# Fitting a nanobody to a glutaredoxin domain

A phenylalanine on a β-strand, flanked by lysines and neighbored by helices bearing both charged and hydrophobic residues, marks this site on a glutaredoxin domain-containing protein from *Arcella intermedia*. All structures and binding outcomes here are computational estimates, and none has been measured.

Target: MTSPDSFIQETLNAHPVVVFSKSWCGYCTRVKGLFTKIGVTYHDVDLEKVSNGSGIQQTLKKMTGQSTVPSVWIGKKFVGGCDDTHRLHSNGKLKELLQNAQVSSNL

Starting nanobody: QVKLEESGGGSVQTGGSLRLTCAASGRTSSTYSMGWFRQAPGKEREFVSGINPNGYPTGYADSVKGRFTISRDNAKNTVDLQMNSLKPEDTAIYYCAARARGAIIVDDEDVDYWGQGTQVTVSS

Backbone model:
């Protein structure tokens, strides 16, 4: 049994772009749409489908102070939610984060 | 609500080192994202470095990479900026910055709380 903390660390180690999400969440759809639009491969963790999704979400809150989805991570760095990610895109900083994480994009 | 106080500024010669400390007090939280900005005379305030709530540095301005190191001690509610190999171009007022959540700080629009700033002067 993998603890929520171990699951998060293993997920972030394995994937340079991670979105913790819920399928019903419009903001989650928007940020995934952004990554698809700019050609970024991302790993989606649906907190309603994974084992102990509520425990994972609680651990994410303890780590970041953000209890909501989406929870967006690039290169193990917590970016924030949907609005945070879109703002970084609009000011060119998302490109820098992706490049520093060695992530291919159309940017 | 949150008060940020910088210390460690001063004058040094080119090639010298300084360590800035930001002490946070009030309604602080270990889940805040923290950072340093600087403003040189006649220039806009610019991002220097940021750090995640868990102590993972989130970035450095290209002009300081390899010379500056950000760190934090959540037990003391402090954030440090170790500045090595200082250049005259590093002369500026340095500001501690905090975001009242863990999301990354990349520019001044992300900042909820500012310190008053501390002067760093690097002479030839």
């Amino acid at each position: 049994m993998t603890s929520p903390d171990s699951f998060i660390q293993e997920t972030l180690n394995a994937h340079p772009v991670v979105v913790f999400s819920k399928s019903w969440c419009g903001y989650c759809t928007r940020v995934k749409g952004l990554f698809t639009k700019i050609g970024v491969t991302y790993h989606d963790v649906d907190l309603e489908k994974v084992s102990n999704g509520s425990g994972i979400q609680q651990t994410l809150k303890k780590m970041t102070g953000q209890s909501t989805v989406p929870s967006v991570w690039i290169g193990k760095k917590f970016v924030g939610g949907c609005d945070d990610t879109h703002r970084l895109h609009s000011n060119g900083k998302l490109k820098e984060l992706l490049q520093n994480a060695q992530v291919s994009s159309n940017l | 609500q949150v008060k940020l106080e910088e210390s460690g500024g001063g004058s040094v010669q080119t090639g010298g080192s300084l360590r800035l400390t930001c002490a946070a007090s009030g309604r602080t939280s270990s889940t805040y994202s923290m950072g340093w900005f600087r403003q040189a005379p006649g220039k806009e305030r610019e991002f220097v470095s940021g750090i995640n709530p868990n102590g993972y540095p989130t970035g450095y301005a290209d002009s300081v990479k390899g010379r500056f190191t950000i760190s934090r001690d959540n037990a003391k509610n402090t954030v440090d900026l170790q500045m090595n190999s200082l250049k005259p171009e590093d002369t500026a007022i340095y500001y501690c910055a905090a975001r009242a959540r863990g999301a990354i700080i990349v520019d001044d629009e992300d900042v909820d709380y500012w310190g008053q700033g501390t002067q760093v002067t690097v002479s030839s």

Numbering runs sequentially along each chain rather than following an antibody scheme. Substitutions are always in the nanobody, and each mutant is compared with the parent sequence, the best design so far.

## 1. Thr31→Asp

Thr31→Asp in CDR1 is strongly disfavored by the calculation. The threonine rests against target Thr64 and Gly65, whereas the mutant has no reliable pose. A carboxylate may be costly to shield from water against this uncharged loop.

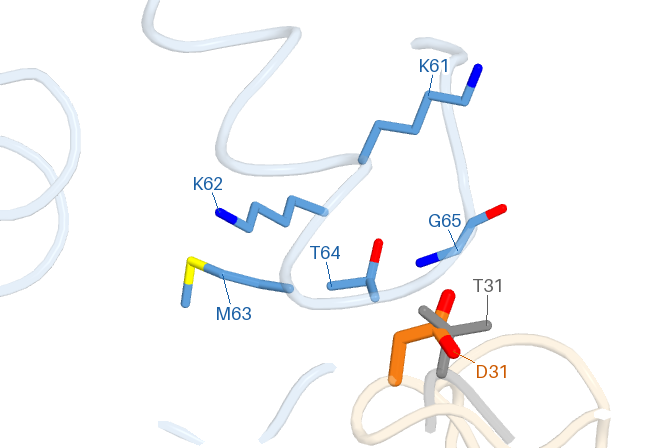
Thr31→Asp near target Thr64 and Gly65, with the old side chain gray, the new one orange and target residues blue. In every panel, a dashed line is a polar contact in that particular model; the text follows the consensus of the predictions, so the two can differ.

## 2. Thr58→Ser and Asp107→Ser

Together, Thr58→Ser in CDR2 and Asp107→Ser in CDR3 bring a large predicted loss. Ser58 still lies against target Lys77 but lacks the threonine's backbone hydrogen bond to it. Ser107 gives up a salt bridge with target Arg87 and only grazes Asn91 and Lys93. Either change could be responsible.

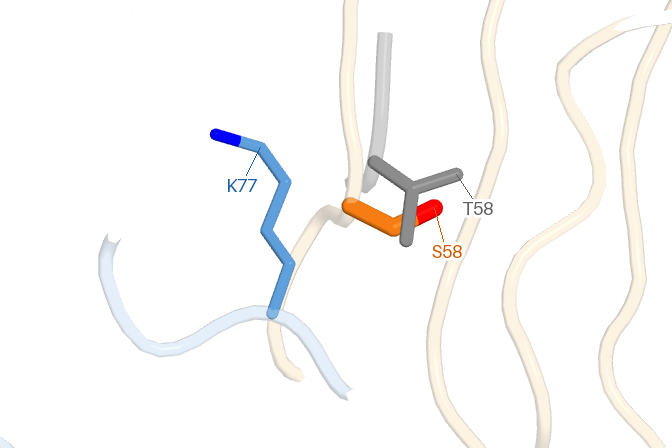
Thr58→Ser beside target Lys77.

## 3. Gly102→Gln and Ile104→Tyr

The mutant carrying Gly102→Gln and Ile104→Tyr is far inferior by the score. In the parent, these CDR3 residues form backbone-to-backbone hydrogen bonds, Gly102 with target Thr64 and Ile104 with Phe78, and the isoleucine also touches Leu97. No dependable pose remains, perhaps because larger side chains prevent such a close approach.

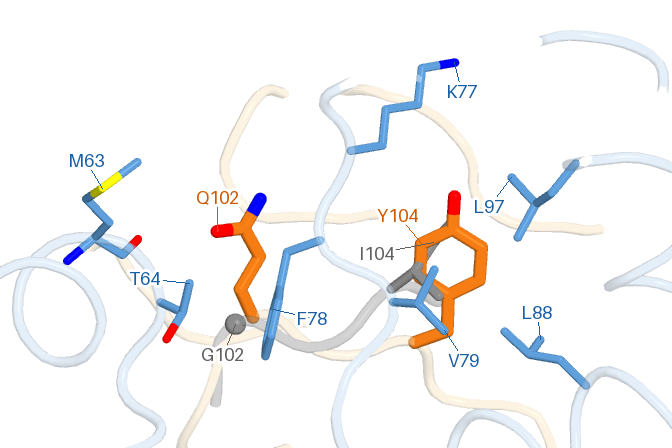
Gly102→Gln and Ile104→Tyr with target Thr64, Phe78 and Leu97.

## 4. Pro57→Trp and Ile104→Tyr

Combining Pro57→Trp with Ile104→Tyr also gives a large predicted loss. Pro57 in CDR2 only brushes target Lys77, while Ile104 pairs with the Phe78 backbone. The mutant cannot be placed confidently. Tyr104 is suspect, having appeared in both this mutant and the previous one, but neither isolates it.

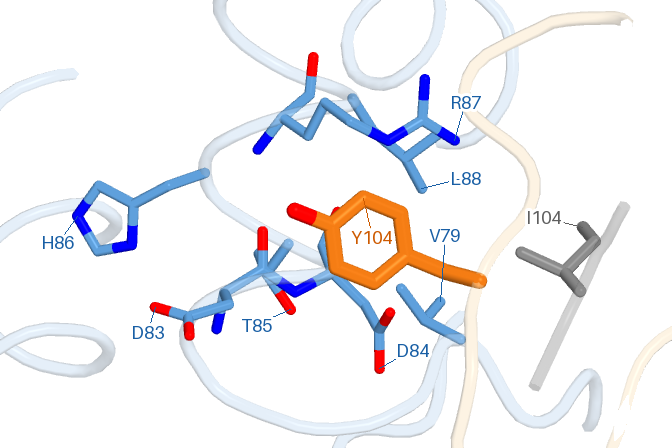
Ile104→Tyr overlaid on the parent's pose, with target Val79, Asp84, Arg87 and Leu88.

## 5. Tyr56→Phe

Tyr56→Phe in CDR2 is favored by the calculation and enters the parent sequence. Tyrosine lies against target Lys76 and Lys77, while phenylalanine, lacking only the hydroxyl, keeps no steady contact. The contacts do not explain the gain, but they suggest that this packing is dispensable.

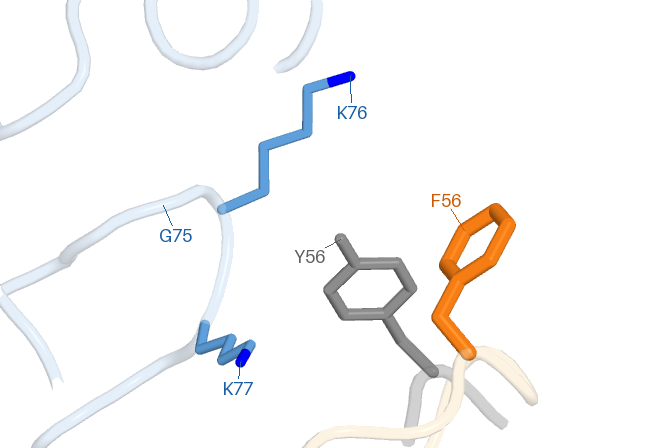
Tyr56→Phe near target Lys76 and Lys77.

## 6. Ile104→Val

A large predicted loss follows Ile104→Val. In the current parent, isoleucine fits against target Lys77 and Leu97 while its backbone bonds to Phe78. Valine is just one carbon shorter, yet the pose becomes uncertain. The full side chain may be needed to seat this stretch of CDR3.

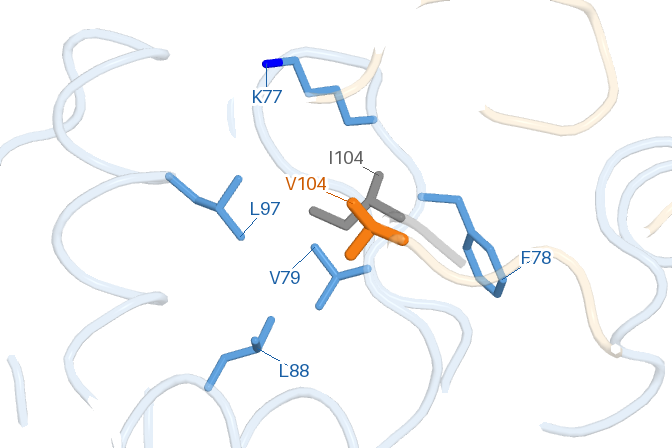
Ile104→Val among target Lys77, Phe78 and Leu97.

## 7. Ile104→Phe and Glu109→Tyr

The calculation heavily disfavors Ile104→Phe with Glu109→Tyr. One replaces the isoleucine's branched chain with a flat ring, and the other removes the CDR3 carboxylate that bridges to target Arg87. With no trustworthy pose, poor shape and lost charge cannot be separated.

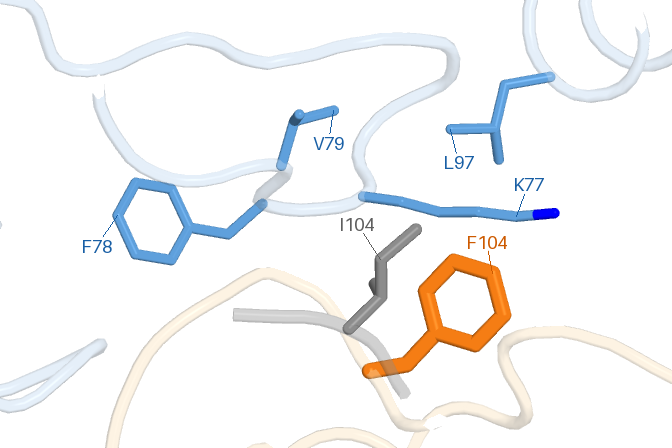
Ile104→Phe overlaid on the parent's pose, with target Lys77, Phe78 and Leu97.

## 8. Arg101→Ile and Val106→Met

Arg101→Ile and Val106→Met, both in CDR3, yield a predicted gain and are carried forward. Arg101 has a hydrogen bond to target Gln66 and a salt bridge with Asp84, whereas Ile101 merely skims that area. Val106 touches target Lys93, but Met106 spreads across Leu88, Lys93, Glu96 and Leu97, while Ile104 loses its contact with Leu97.

A long, flexible hydrophobic chain plausibly suits these leucines and the carbon stems of their charged neighbors. Because the substitutions arrive together, however, neither can take the credit.

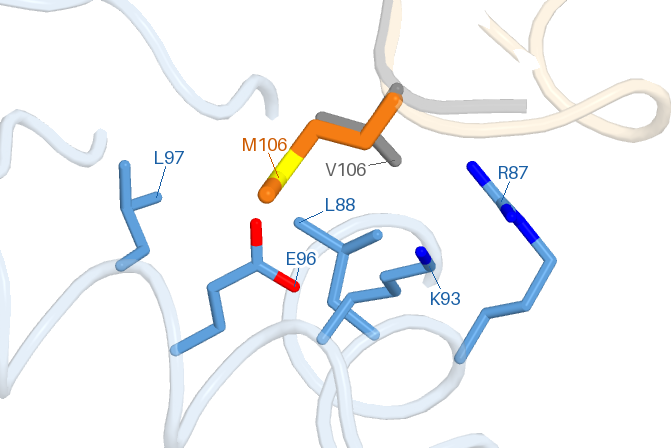
Val106→Met among target Leu88, Lys93, Glu96 and Leu97.

## 9. Gly102→Ser

Gly102→Ser is inferior by the score. Serine keeps the backbone hydrogen bond to target Thr64 and adds packing there, while Ile101 gains contact with Gly65 and Ile104 with Leu97. However, nanobody Asp110 now approaches target Asp84. Repulsion between these acids, or strain in a loop suited to glycine, may outweigh the extra packing.

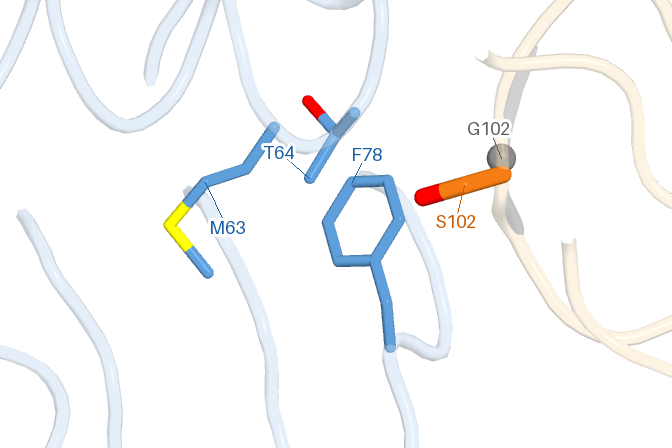
Gly102→Ser near target Met63, Thr64 and Phe78.

## 10. Ala103→Val and Met106→Ala

Ala103→Val paired with Met106→Ala is strongly disfavored, and no reliable pose emerges. In the parent, Ala103 sits against target Phe78 and Met106 covers the patch around Leu88 and Leu97. Valine could crowd the first spot, and alanine could leave the second uncovered.

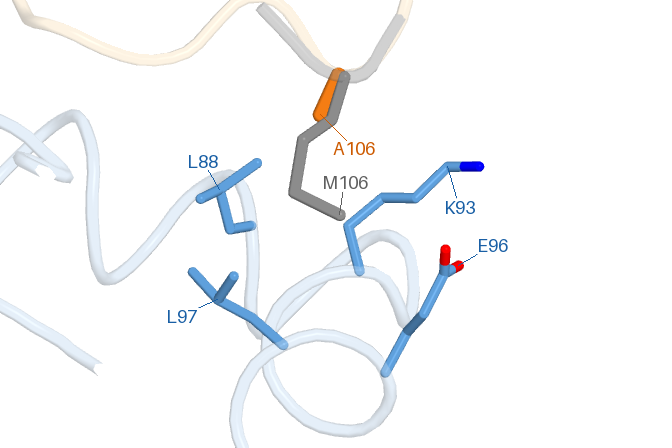
Met106→Ala overlaid on the parent's pose, with target Leu88, Lys93, Glu96 and Leu97.

## 11. Thr31→Leu and Arg99→Lys

With Thr31→Leu and Arg99→Lys, the predicted loss is large. Thr31 lies on target Thr64 and Gly65, and Arg99 in CDR3 bridges to Asp84 despite the like charge of nearby Arg87. Lysine keeps the charge but lacks arginine's reach and broad hydrogen-bonding group. The mutant's placement is uncertain, and either substitution could be at fault.

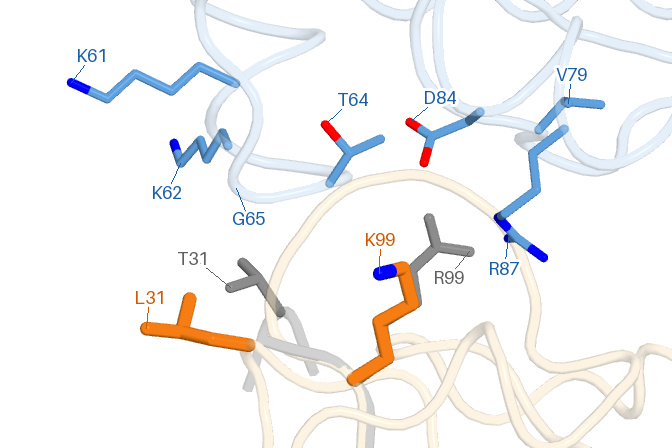
Thr31→Leu and Arg99→Lys overlaid on the parent's pose, with target Thr64, Gly65, Asp84 and Arg87.

## 12. Thr31→Leu

Thr31→Leu alone is far inferior by the score, again without a confident pose, so the previous result says little about Lys99. Both charged aspartate and hydrophobic leucine fare poorly here, suggesting that target Thr64 and Gly65 suit threonine's compact shape or its hydroxyl.

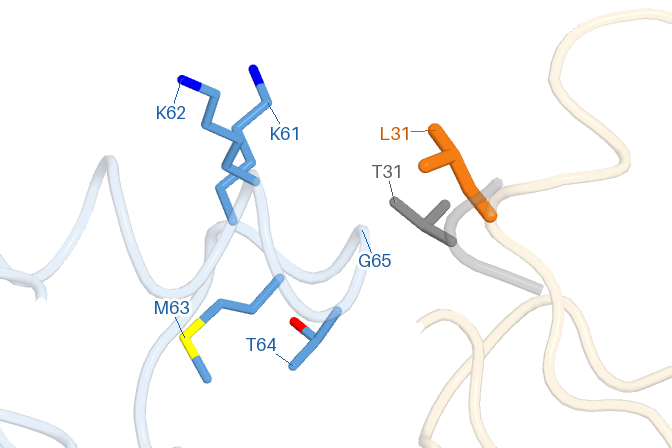
Thr31→Leu overlaid on the parent's pose, near target Thr64 and Gly65.

## 13. Ile104→Asn

Ile104→Asn produces a large predicted loss. The parent's isoleucine rests on target Lys77 and bonds to the Phe78 backbone, but the mutant has no settled pose. Asparagine is similar in size, yet polar and less suited to strand geometry. Taken with valine, this suggests that both hydrophobicity and exact shape matter.

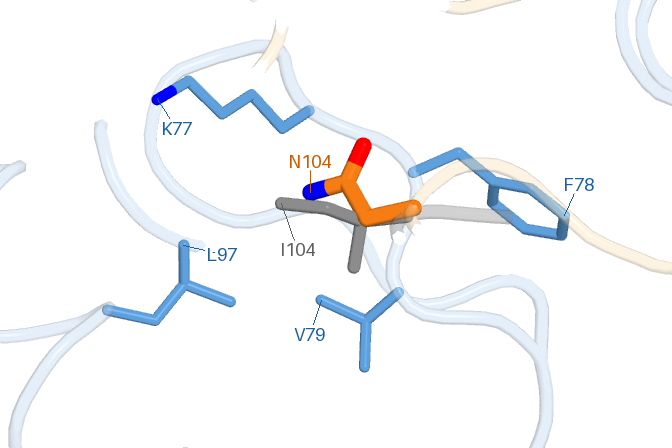
Ile104→Asn overlaid on the parent's pose, with target Lys77, Phe78 and Leu97.

## 14. Arg99→Tyr

The calculation strongly disfavors Arg99→Tyr, which cannot be positioned reliably. Tyrosine removes the like charge near target Arg87, but also the salt bridge with Asp84. That attraction appears to matter more, particularly now that Arg101 is gone.

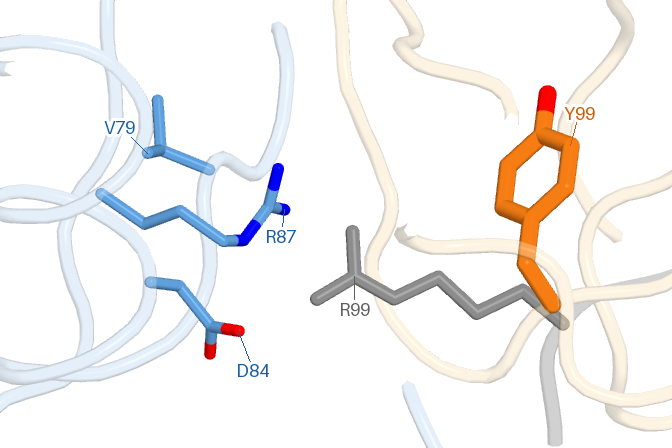
Arg99→Tyr overlaid on the parent's pose, with target Val79, Asp84 and Arg87.

## 15. Asp107→Tyr

Asp107→Tyr proves far inferior by the score. Aspartate offers a salt bridge to target Arg87 and a hydrogen bond to Asn91, whereas tyrosine simply leans on Asn91. Elsewhere, Thr31 loses contact with target Gly65, and Lys77 loses both Ile104's packing and Thr58's backbone hydrogen bond. Removing this polar anchor seems to shift the wider interface.

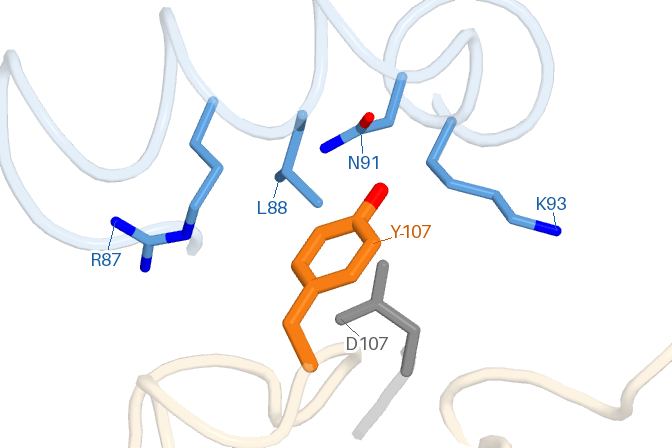
Asp107→Tyr near target Arg87, Asn91 and Lys93.

## 16. Phe56→Glu

Phe56→Glu is superior by the score and joins the parent sequence. Neither residue holds a steady target contact, and Thr58 loses its backbone hydrogen bond to target Lys77, so contacts do not account for the gain. Long-range attraction to the target's lysines is possible, though it would not explain the earlier gain with phenylalanine.

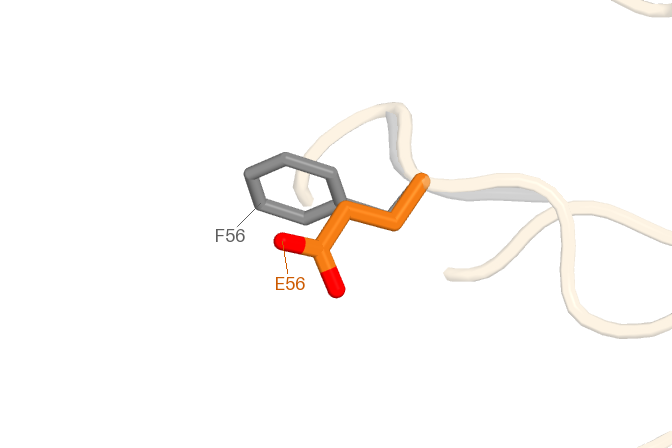
Phe56→Glu, with no target residue close enough to be drawn.

## 17. Asp107→Ser

Asp107→Ser on its own brings a large predicted loss and leaves no dependable pose. In this parent, aspartate hydrogen-bonds to target Asn91 without bridging to Arg87. As tyrosine also fares poorly, a hydroxyl seems no replacement for a carboxylate beside this basic patch.

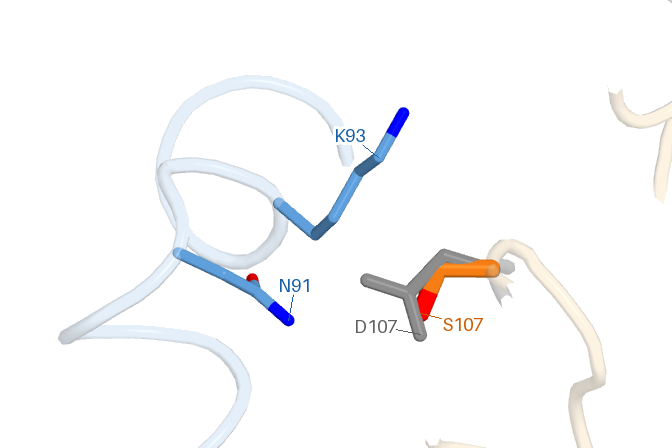
Asp107→Ser overlaid on the parent's pose, with target Asn91 and Lys93.

## The resulting design

The best design is mutant 16, which differs from the start by Tyr56→Glu, Arg101→Ile and Val106→Met. It is far superior to the start by the score, and its interface is predicted with confidence.

Final nanobody: QVKLEESGGGSVQTGGSLRLTCAASGRTSSTYSMGWFRQAPGKEREFVSGINPNGEPTGYADSVKGRFTISRDNAKNTVDLQMNSLKPEDTAIYYCAARAIGAIIMDDEDVDYWGQGTQVTVSS

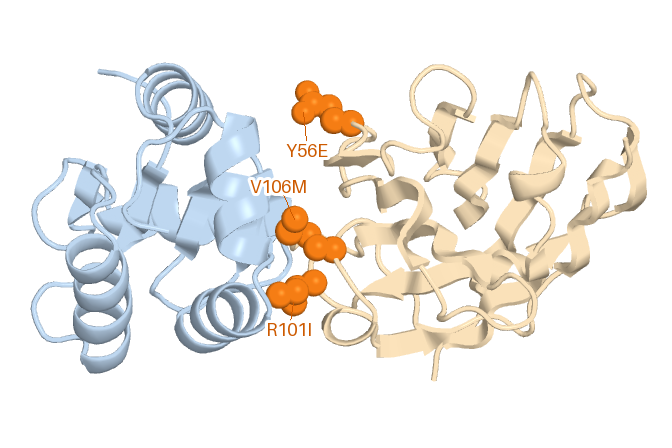
The final complex, with the target pale blue, the nanobody pale orange and side chains that differ from the start as orange spheres.

## What this target wants

The predictions favor a CDR3 lying close against the target, with Gly102 bonded to the Thr64 backbone, Ala103 on Phe78, and Ile104 paired with the Phe78 backbone. Next to these, a long hydrophobic residue such as Met106 covers target Leu88 and Leu97, although its benefit is never isolated.

Around this core, they favor Arg99 opposite target Asp84, Asp107 at Asn91, and a compact Thr31 against Thr64 and Gly65. The acids Glu109 and Asp110 meet target Arg87, and Thr58 rests on Lys77, though none of these is tested alone. Positions 56 and 101 can give up their original contacts.

The calculations argue against enlarging Gly102, shortening Ile104 or making it polar, putting aspartate or leucine at 31, and removing the charge at 99 or 107. Extra packing alone does not guarantee a predicted gain.